# Changing a minibinder's interface with S-adenosylmethionine decarboxylase

The starting design is an 86-residue minibinder that lays its second and third helices across a β-sheet of the target, the S-adenosylmethionine decarboxylase proenzyme from Pseudonocardia.

Target: MHVLADVTDVADPACFDPAFLVDAFHDALREAGTTVRRTLVEEFTPHGTSVMVVLAESHASLHTWPERRTMLIDAFTCGPVSPLPVVEKFAAKLGDCRVEVTRVDRGSGGPEH

Starting design: GVTISDLVREMDEAVARLLRMAGGNDPMKRHILGTQKLFNALVKEIRADLKAAGKGDEQISPEDLQVMANFVRDFKTHAKIRLANQ

Predicted complex (target, then binder):
Amino acid sequence: MHVLADVTDVADPACFDPAFLVDAFHDALREAGTTVRRTLVEEFTPHGTSVMVVLAESHASLHTWPERRTMLIDAFTCGPVSPLPVVEKFAAKLGDCRVEVTRVDRGSGGPEH
Amino acid sequence: GVTISDLVREMDEAVARLLRMAGGNDPMKRHILGTQKLFNALVKEIRADLKAAGKGDEQISPEDLQVMANFVRDFKTHAKIRLANQ
Repeated sequence: MHVLADVTDVADPACFDPAFLVDAFHDALREAGTTVRRTLVEEFTPHGTSVMVVLAESHASLHTWPERRTMLIDAFTCGPVSPLPVVEKFAAKLGDCRVEVTRVDRGSGGPEH
Repeated sequence: GVTISDLVREMDEAVARLLRMAGGNDPMKRHILGTQKLFNALVKEIRADLKAAGKGDEQISPEDLQVMANFVRDFKTHAKIRLANQ
């Protein structure tokens, strides 16, 4: 199952600090019961951060646009754990914001081997 | 089979195509470019791991190769969905 989230109107600019983003994303993933294999962080000049976490069988990514108070989240899980709680737990750490979620049901959902 | 270089090429081709589709949609362009940066960082880390172990690209673990392949496939799926929603 895939979950795509558009987070807008993020009120607190501290939420765009890269250290906060990584910590909040890791906490949400841990609380959702996932095991993190790798974390990758890339930054744009002058603003913006992209974070990706590689999980055992899946991945999640976060992309920010601070000057527009926007974050985009793409989450996928193939185990028993739904990706929706990751998005919800992460968004709760941001305080005041607006969240729009798109769920994608792709049959069995996994990559073809 | 599929190689690291094959996946890098596939990712670069997908980015070019998706950027053309995004046009002036700045949030989508940030998503596409950010994902490309993340993929390139993943490739760099995997290659560094291989080098540290005295291995070349062809000795990549099936697990790491699958992570890369899944990343490229899911990126293309997610970007197309987001563009269709715009």

Helix 2 runs from the target's Trp65, past its Phe44, to its Arg38, with binder Leu38 against the sheet midway. Helix 3 covers the target's His2, Leu4 and His59, and sends binder Arg82 toward target Asp6 and Asp74. Structures and outcomes alike are computed, with a model deciding each comparison in place of an assay.

## Round 1: L33M

Predicted affinity after L33M stands level with that of the starting design, our first baseline. Leucine and methionine both rest against the target's loop residue Phe44, so this helix 2 position seems content with either hydrophobic side chain. Leucine stays.

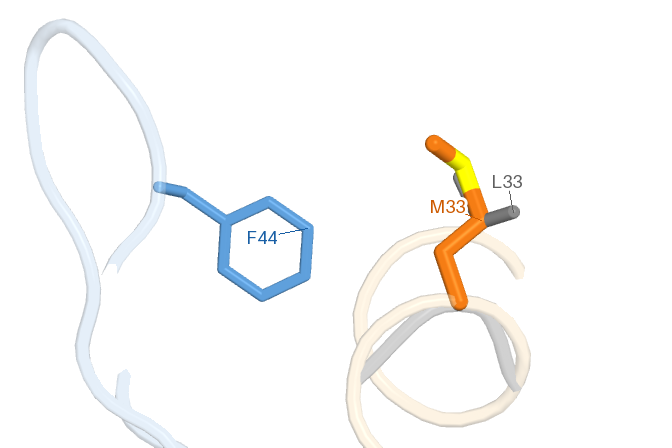
L33M beside target Phe44, with the old side chain gray, the new one orange and target residues blue. In every panel, a dashed line is a polar contact in that particular model; some don't hold up in repeat predictions, and the text doesn't count them.

## Round 2: D26R

Built from the baseline, the D26R variant is predicted to be neither stronger nor weaker. The aspartate on helix 2 lies against target Trp65, whereas arginine only grazes it. Neither that contact nor the charge appears to matter much, and the change is dropped.

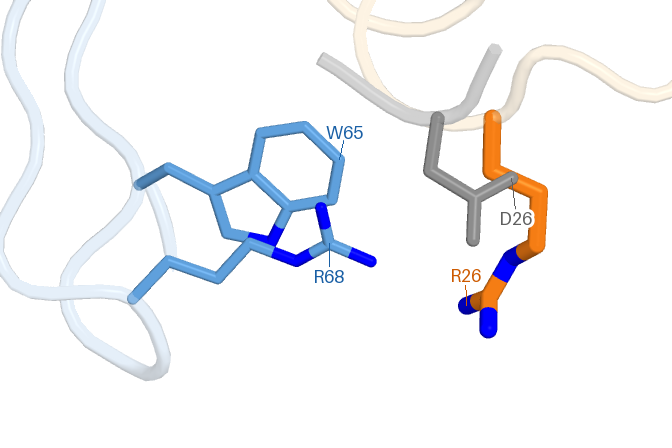
D26R with target Trp65 and Arg68.

## Round 3: P27M

Next to the baseline, the P27M variant is predicted to bind better. Proline, early in helix 2, hardly reaches the target's Trp65, Arg68 and Leu72. Methionine settles against target Trp65, Thr70 and Leu72, and its longer, flexible side chain probably covers a largely nonpolar patch that proline leaves open. Met27 joins the baseline.

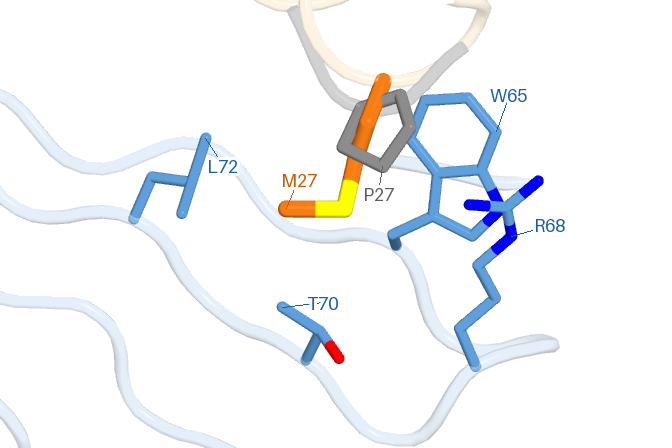
P27M with target Trp65, Arg68, Thr70 and Leu72.

## Round 4: G34N+R82K

Relative to the baseline, G34N+R82K makes a poorer binder in the prediction. Binder Gly34 on helix 2 skims target Phe44, Ser50 and His63, while asparagine presses on Phe44. On helix 3, binder Arg82 lies along target Leu4 and Leu72, hydrogen-bonds to the backbone of Ala5 and Ile73, and forms salt bridges with Asp6 and Asp74. Lysine retains only the Asp6 bridge.

Binder His31 also loses its hydrogen bond to target Asp74. Either change could be responsible, and neither is kept.

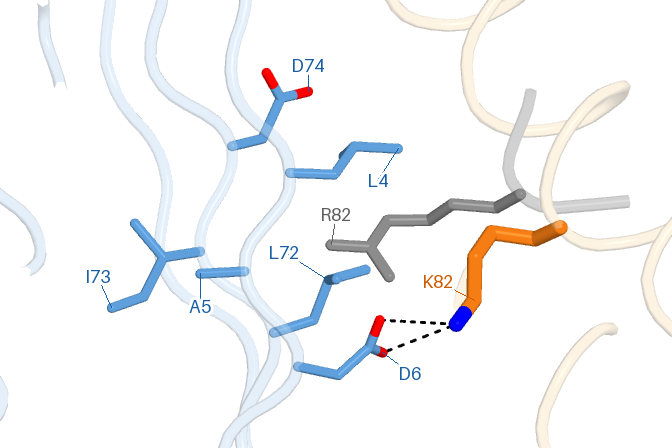
R82K with target Leu4, Ala5, Asp6, Leu72, Ile73 and Asp74.

## Round 5: A41D+L42N

With A41D+L42N applied, binding is expected to be reduced. Both changes lie on helix 2, where Asp41 replaces a lightly touching alanine and brings negative charge close to target Glu42. Binder Asn42 keeps leucine's contact with target Leu40, reaches Met52 and hydrogen-bonds to Arg38. Charge repulsion, or the cost of an amide among nonpolar groups, may outweigh those additions, but the two cannot be separated here. The baseline holds.

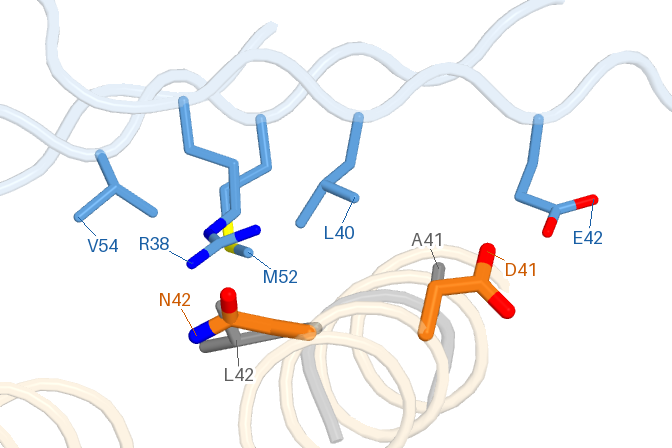
A41D+L42N with target Arg38, Leu40, Glu42 and Met52.

## Round 6: G34D+T77E

Computed affinity after G34D+T77E falls below the baseline's. The new aspartate leans on target Phe44, while binder Arg30 and Leu33 lose their hold on that ring. On helix 3, Thr77 has no consistent partner, and glutamate only brushes target His2, Val104 and Asp105. Crowding at binder position 34 is plausible, though this pair does not isolate it. Both changes are discarded.

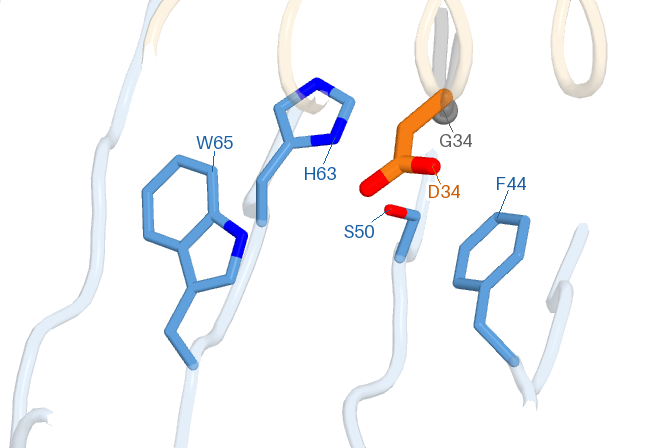
G34D with target Phe44, Ser50, His63 and Trp65.

## Round 7: N85Q

The N85Q variant is modelled as neither stronger nor weaker than the baseline. There, Asn85 at the end of helix 3 makes only glancing contact with target Thr102, and the longer glutamine forms a hydrogen bond to it. Such a peripheral bond may be worth little more than one to water. Asparagine remains.

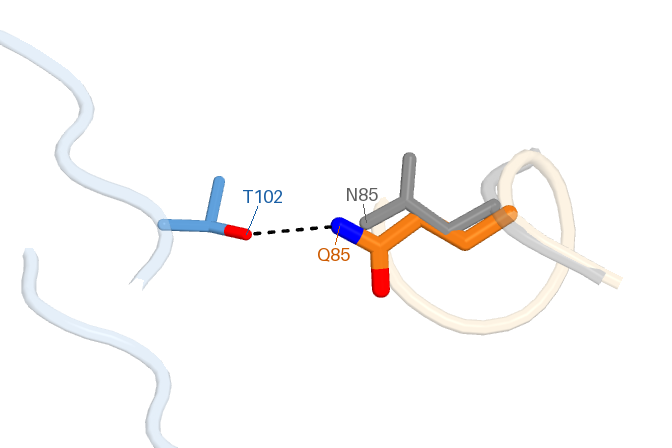
N85Q with target Thr102.

## Round 8: R82N

Compared with the baseline, the R82N variant is predicted to bind worse. The short, neutral asparagine scarcely meets target Leu4 and Leu72, and the salt bridges and backbone hydrogen bonds disappear. Since this change comes alone, it argues that arginine's reach and its charged, hydrogen-donating guanidinium group matter here, which also fits the contacts lost with lysine. The binder keeps Arg82.

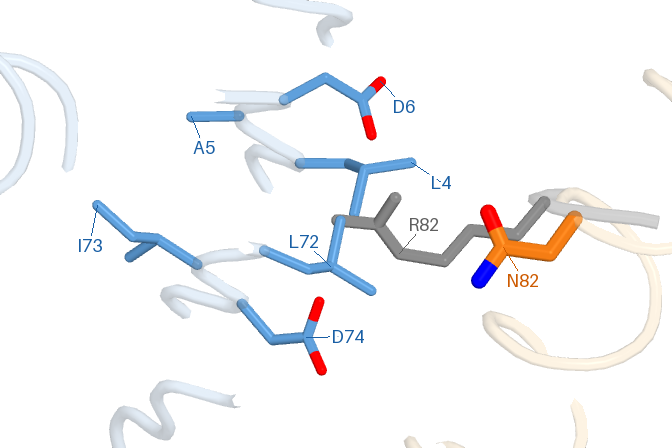
R82N with target Leu4, Ala5, Asp6, Leu72, Ile73 and Asp74.

## Round 9: G34V

G34V yields a poorer predicted binder than the baseline. Valine gains a firmer contact with target Phe44, but binder Leu33 comes off that ring, and binder Thr35 loses its hydrogen bond to target His63. Glycine probably lets helix 2 approach closely, leaving little room for a side chain. That reading also fits the asparagine and aspartate variants, and glycine stays.

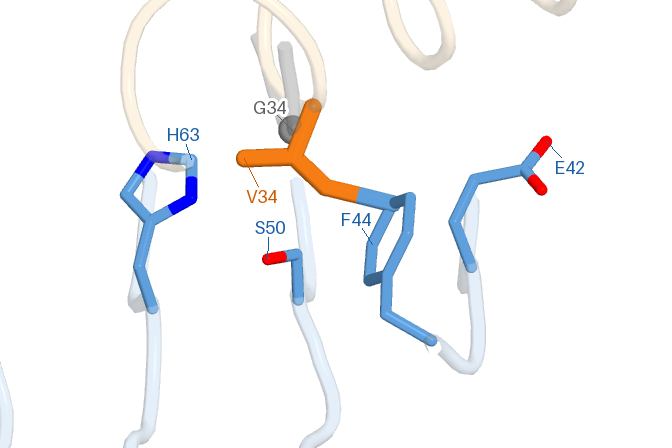
G34V with target Glu42, Phe44, Ser50 and His63.

## Round 10: D74H

With D74H applied to the binder, predicted binding is maintained. From helix 3, both aspartate and histidine touch target His2, His59 and Phe76 and hydrogen-bond to His59. A negative charge seems unnecessary for this job. The baseline is unchanged.

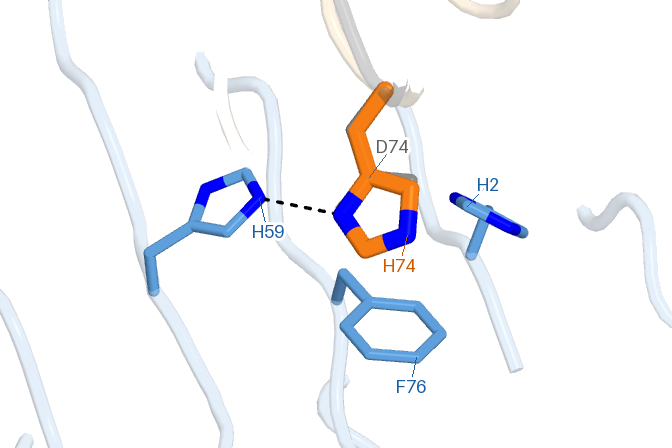
Binder D74H with target His2, His59 and Phe76.

## Round 11: T35N+F39L

Predicted affinity after T35N+F39L stands above that of the baseline. On helix 2, Asn35 preserves threonine's hydrogen bond to target His63 and also nestles against the ring. Binder position 39 has no persistent target contact as either phenylalanine or leucine. Elsewhere, binder Leu42 now meets target Met52, and binder Phe71 meets target His59. The helices may seat better through either change, and both are carried forward.

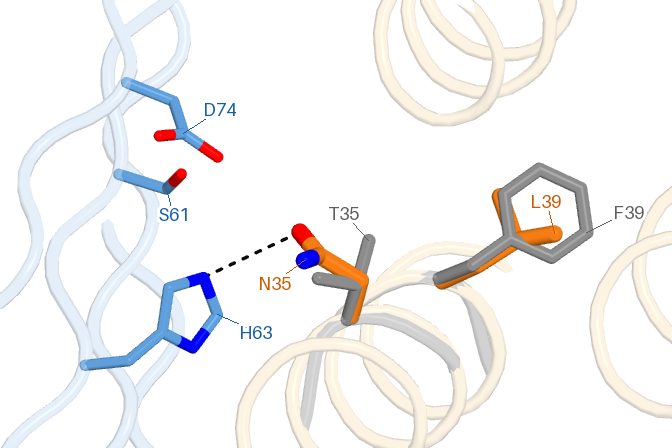
T35N+F39L with target Ser61, His63 and Asp74.

## Round 12: I46N

Made from this new baseline, the I46N variant is computed to be neither stronger nor weaker. Isoleucine and asparagine alike only graze target Arg38 from helix 2. Binder Asp64 loses its salt bridge to that arginine, and binder Glu45 gains contact with target Leu40, with no evident net effect. Isoleucine is retained.

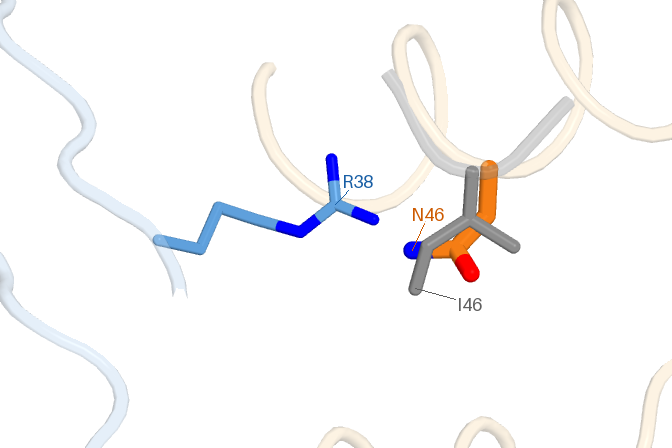
I46N with target Arg38.

## Round 13: H31Y

Next to the baseline, the H31Y variant binds better in the model. The histidine on helix 2 touches target His63 and Leu72 and hydrogen-bonds to target Asp74. Tyrosine keeps all of this and adds close packing with the target's Trp65 and Asp74, while binder Met27 gains target Arg68.

Some neighbouring contacts go, including the packing of binder Asn35 against target His63, although their hydrogen bond survives. The larger ring presumably fills the site more completely while still offering a donor to the carboxylate. Tyr31 enters the baseline.

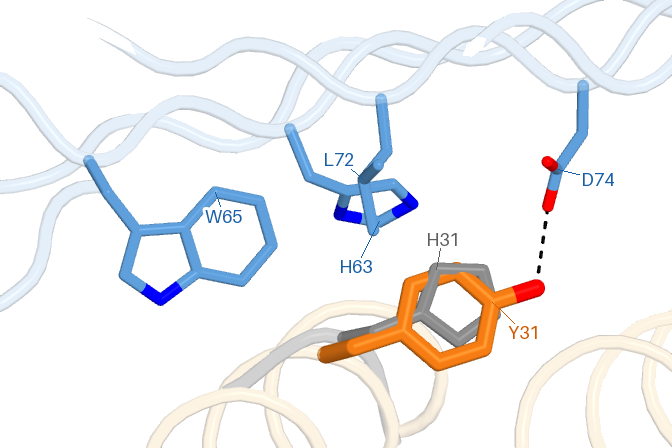
H31Y with target His63, Trp65, Leu72 and Asp74.

## Round 14: H78D

Relative to the baseline, H78D gives an equivalent predicted binder. The histidine on helix 3 sits against target His2, Leu4 and Asp74 and hydrogen-bonds to His2. Aspartate keeps that bond and the Leu4 contact, but places its charge near target Asp74. The contacts do not explain why this goes unpenalized. Histidine stays.

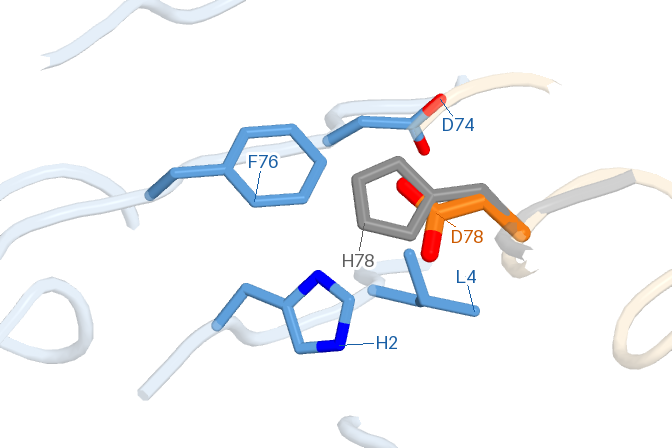
H78D with target His2, Leu4, Asp74 and Phe76.

## Round 15: L38F+I81L

With L38F+I81L applied, expected binding is greatly reduced. Binder Leu38 fits among target Leu40, Glu42, Ser50, Val51 and Met52, and phenylalanine trades Glu42 for His63. Along helix 2, Asn35 loses its hydrogen bond to target His63, Leu33 leaves target Phe44, and Met27 leaves target Thr70.

On helix 3, Leu81 touches target Leu4 and Val104 just as isoleucine does. An oversized ring dislodging helix 2 is therefore the likelier cause, although neither change is tested alone. Both are dropped.

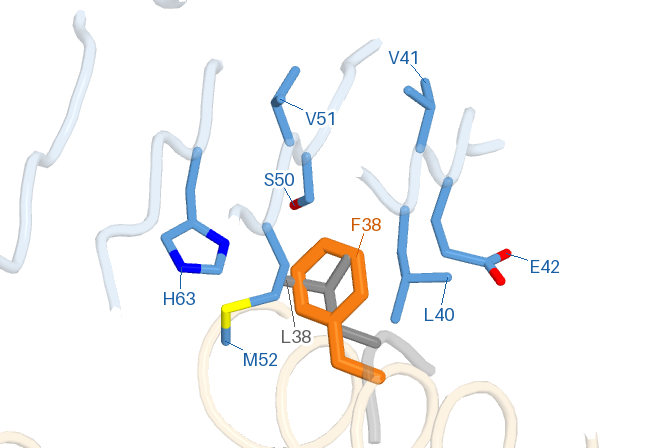
L38F with target Leu40, Glu42, Ser50, Val51, Met52 and His63.

## Round 16: T77F

Modelled affinity after T77F is level with the baseline's. Phenylalanine reaches from helix 3 to target His2 and Val104, where threonine has no lasting contact, but binder Phe71 loses target His59. Gain and loss may cancel, and threonine remains.

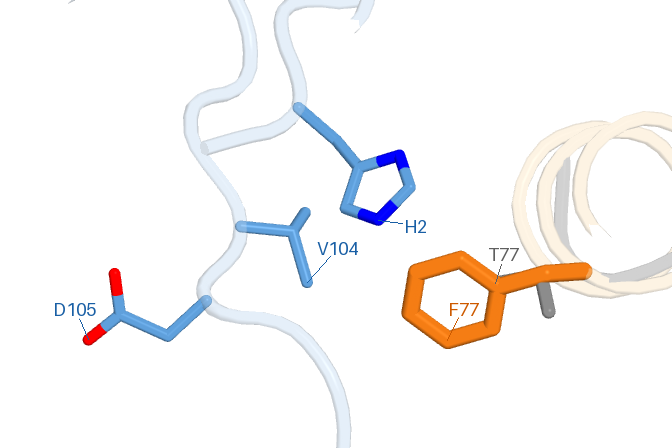
T77F with target His2, Val104 and Asp105.

## The final design: P27M+H31Y+T35N+F39L

The best design overall is the baseline set in round 13. It is predicted to bind far better than the start, and its interface is modelled with confidence.

Final design: GVTISDLVREMDEAVARLLRMAGGNDMMKRYILGNQKLLNALVKEIRADLKAAGKGDEQISPEDLQVMANFVRDFKTHAKIRLANQ

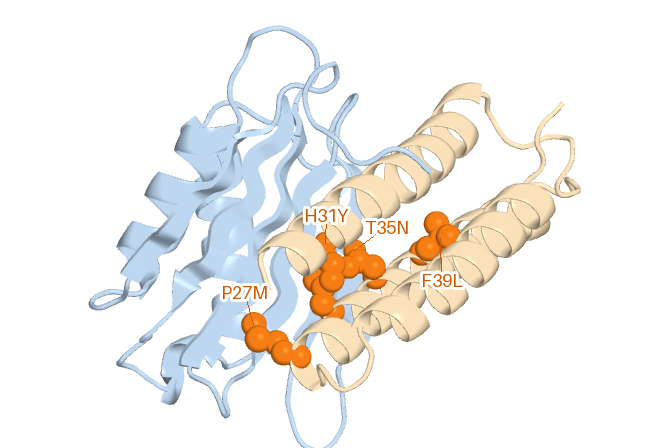
The final complex, with the target pale blue, the binder pale orange and the side chains that differ from the start as orange spheres.

## What this target wants from a binder

On binder helix 2, the predictions favor a long hydrophobic side chain at 27 and a hydrogen-bonding aromatic at 31, together covering target Trp65 and Leu72. They favor glycine at binder position 34 and a hydrogen-bond partner for target His63 at 35, with Asn35 supported only together with Leu39. The best design has compact nonpolar residues at binder positions 38, 41 and 42.

On helix 3, they favor arginine at 82, reaching the target's Asp6, Asp74 and nearby backbone. Binder positions 74 and 78 each accept histidine or aspartate, keeping their hydrogen bonds to target histidines, while positions 26, 33, 46, 77 and 85 tolerate the one alternative tried at each.

The predictions argue against adding a side chain at binder position 34 or shortening Arg82. On the less certain evidence of paired changes, they also disfavor a bulky ring at 38, and an acid at 41 combined with a polar residue at 42.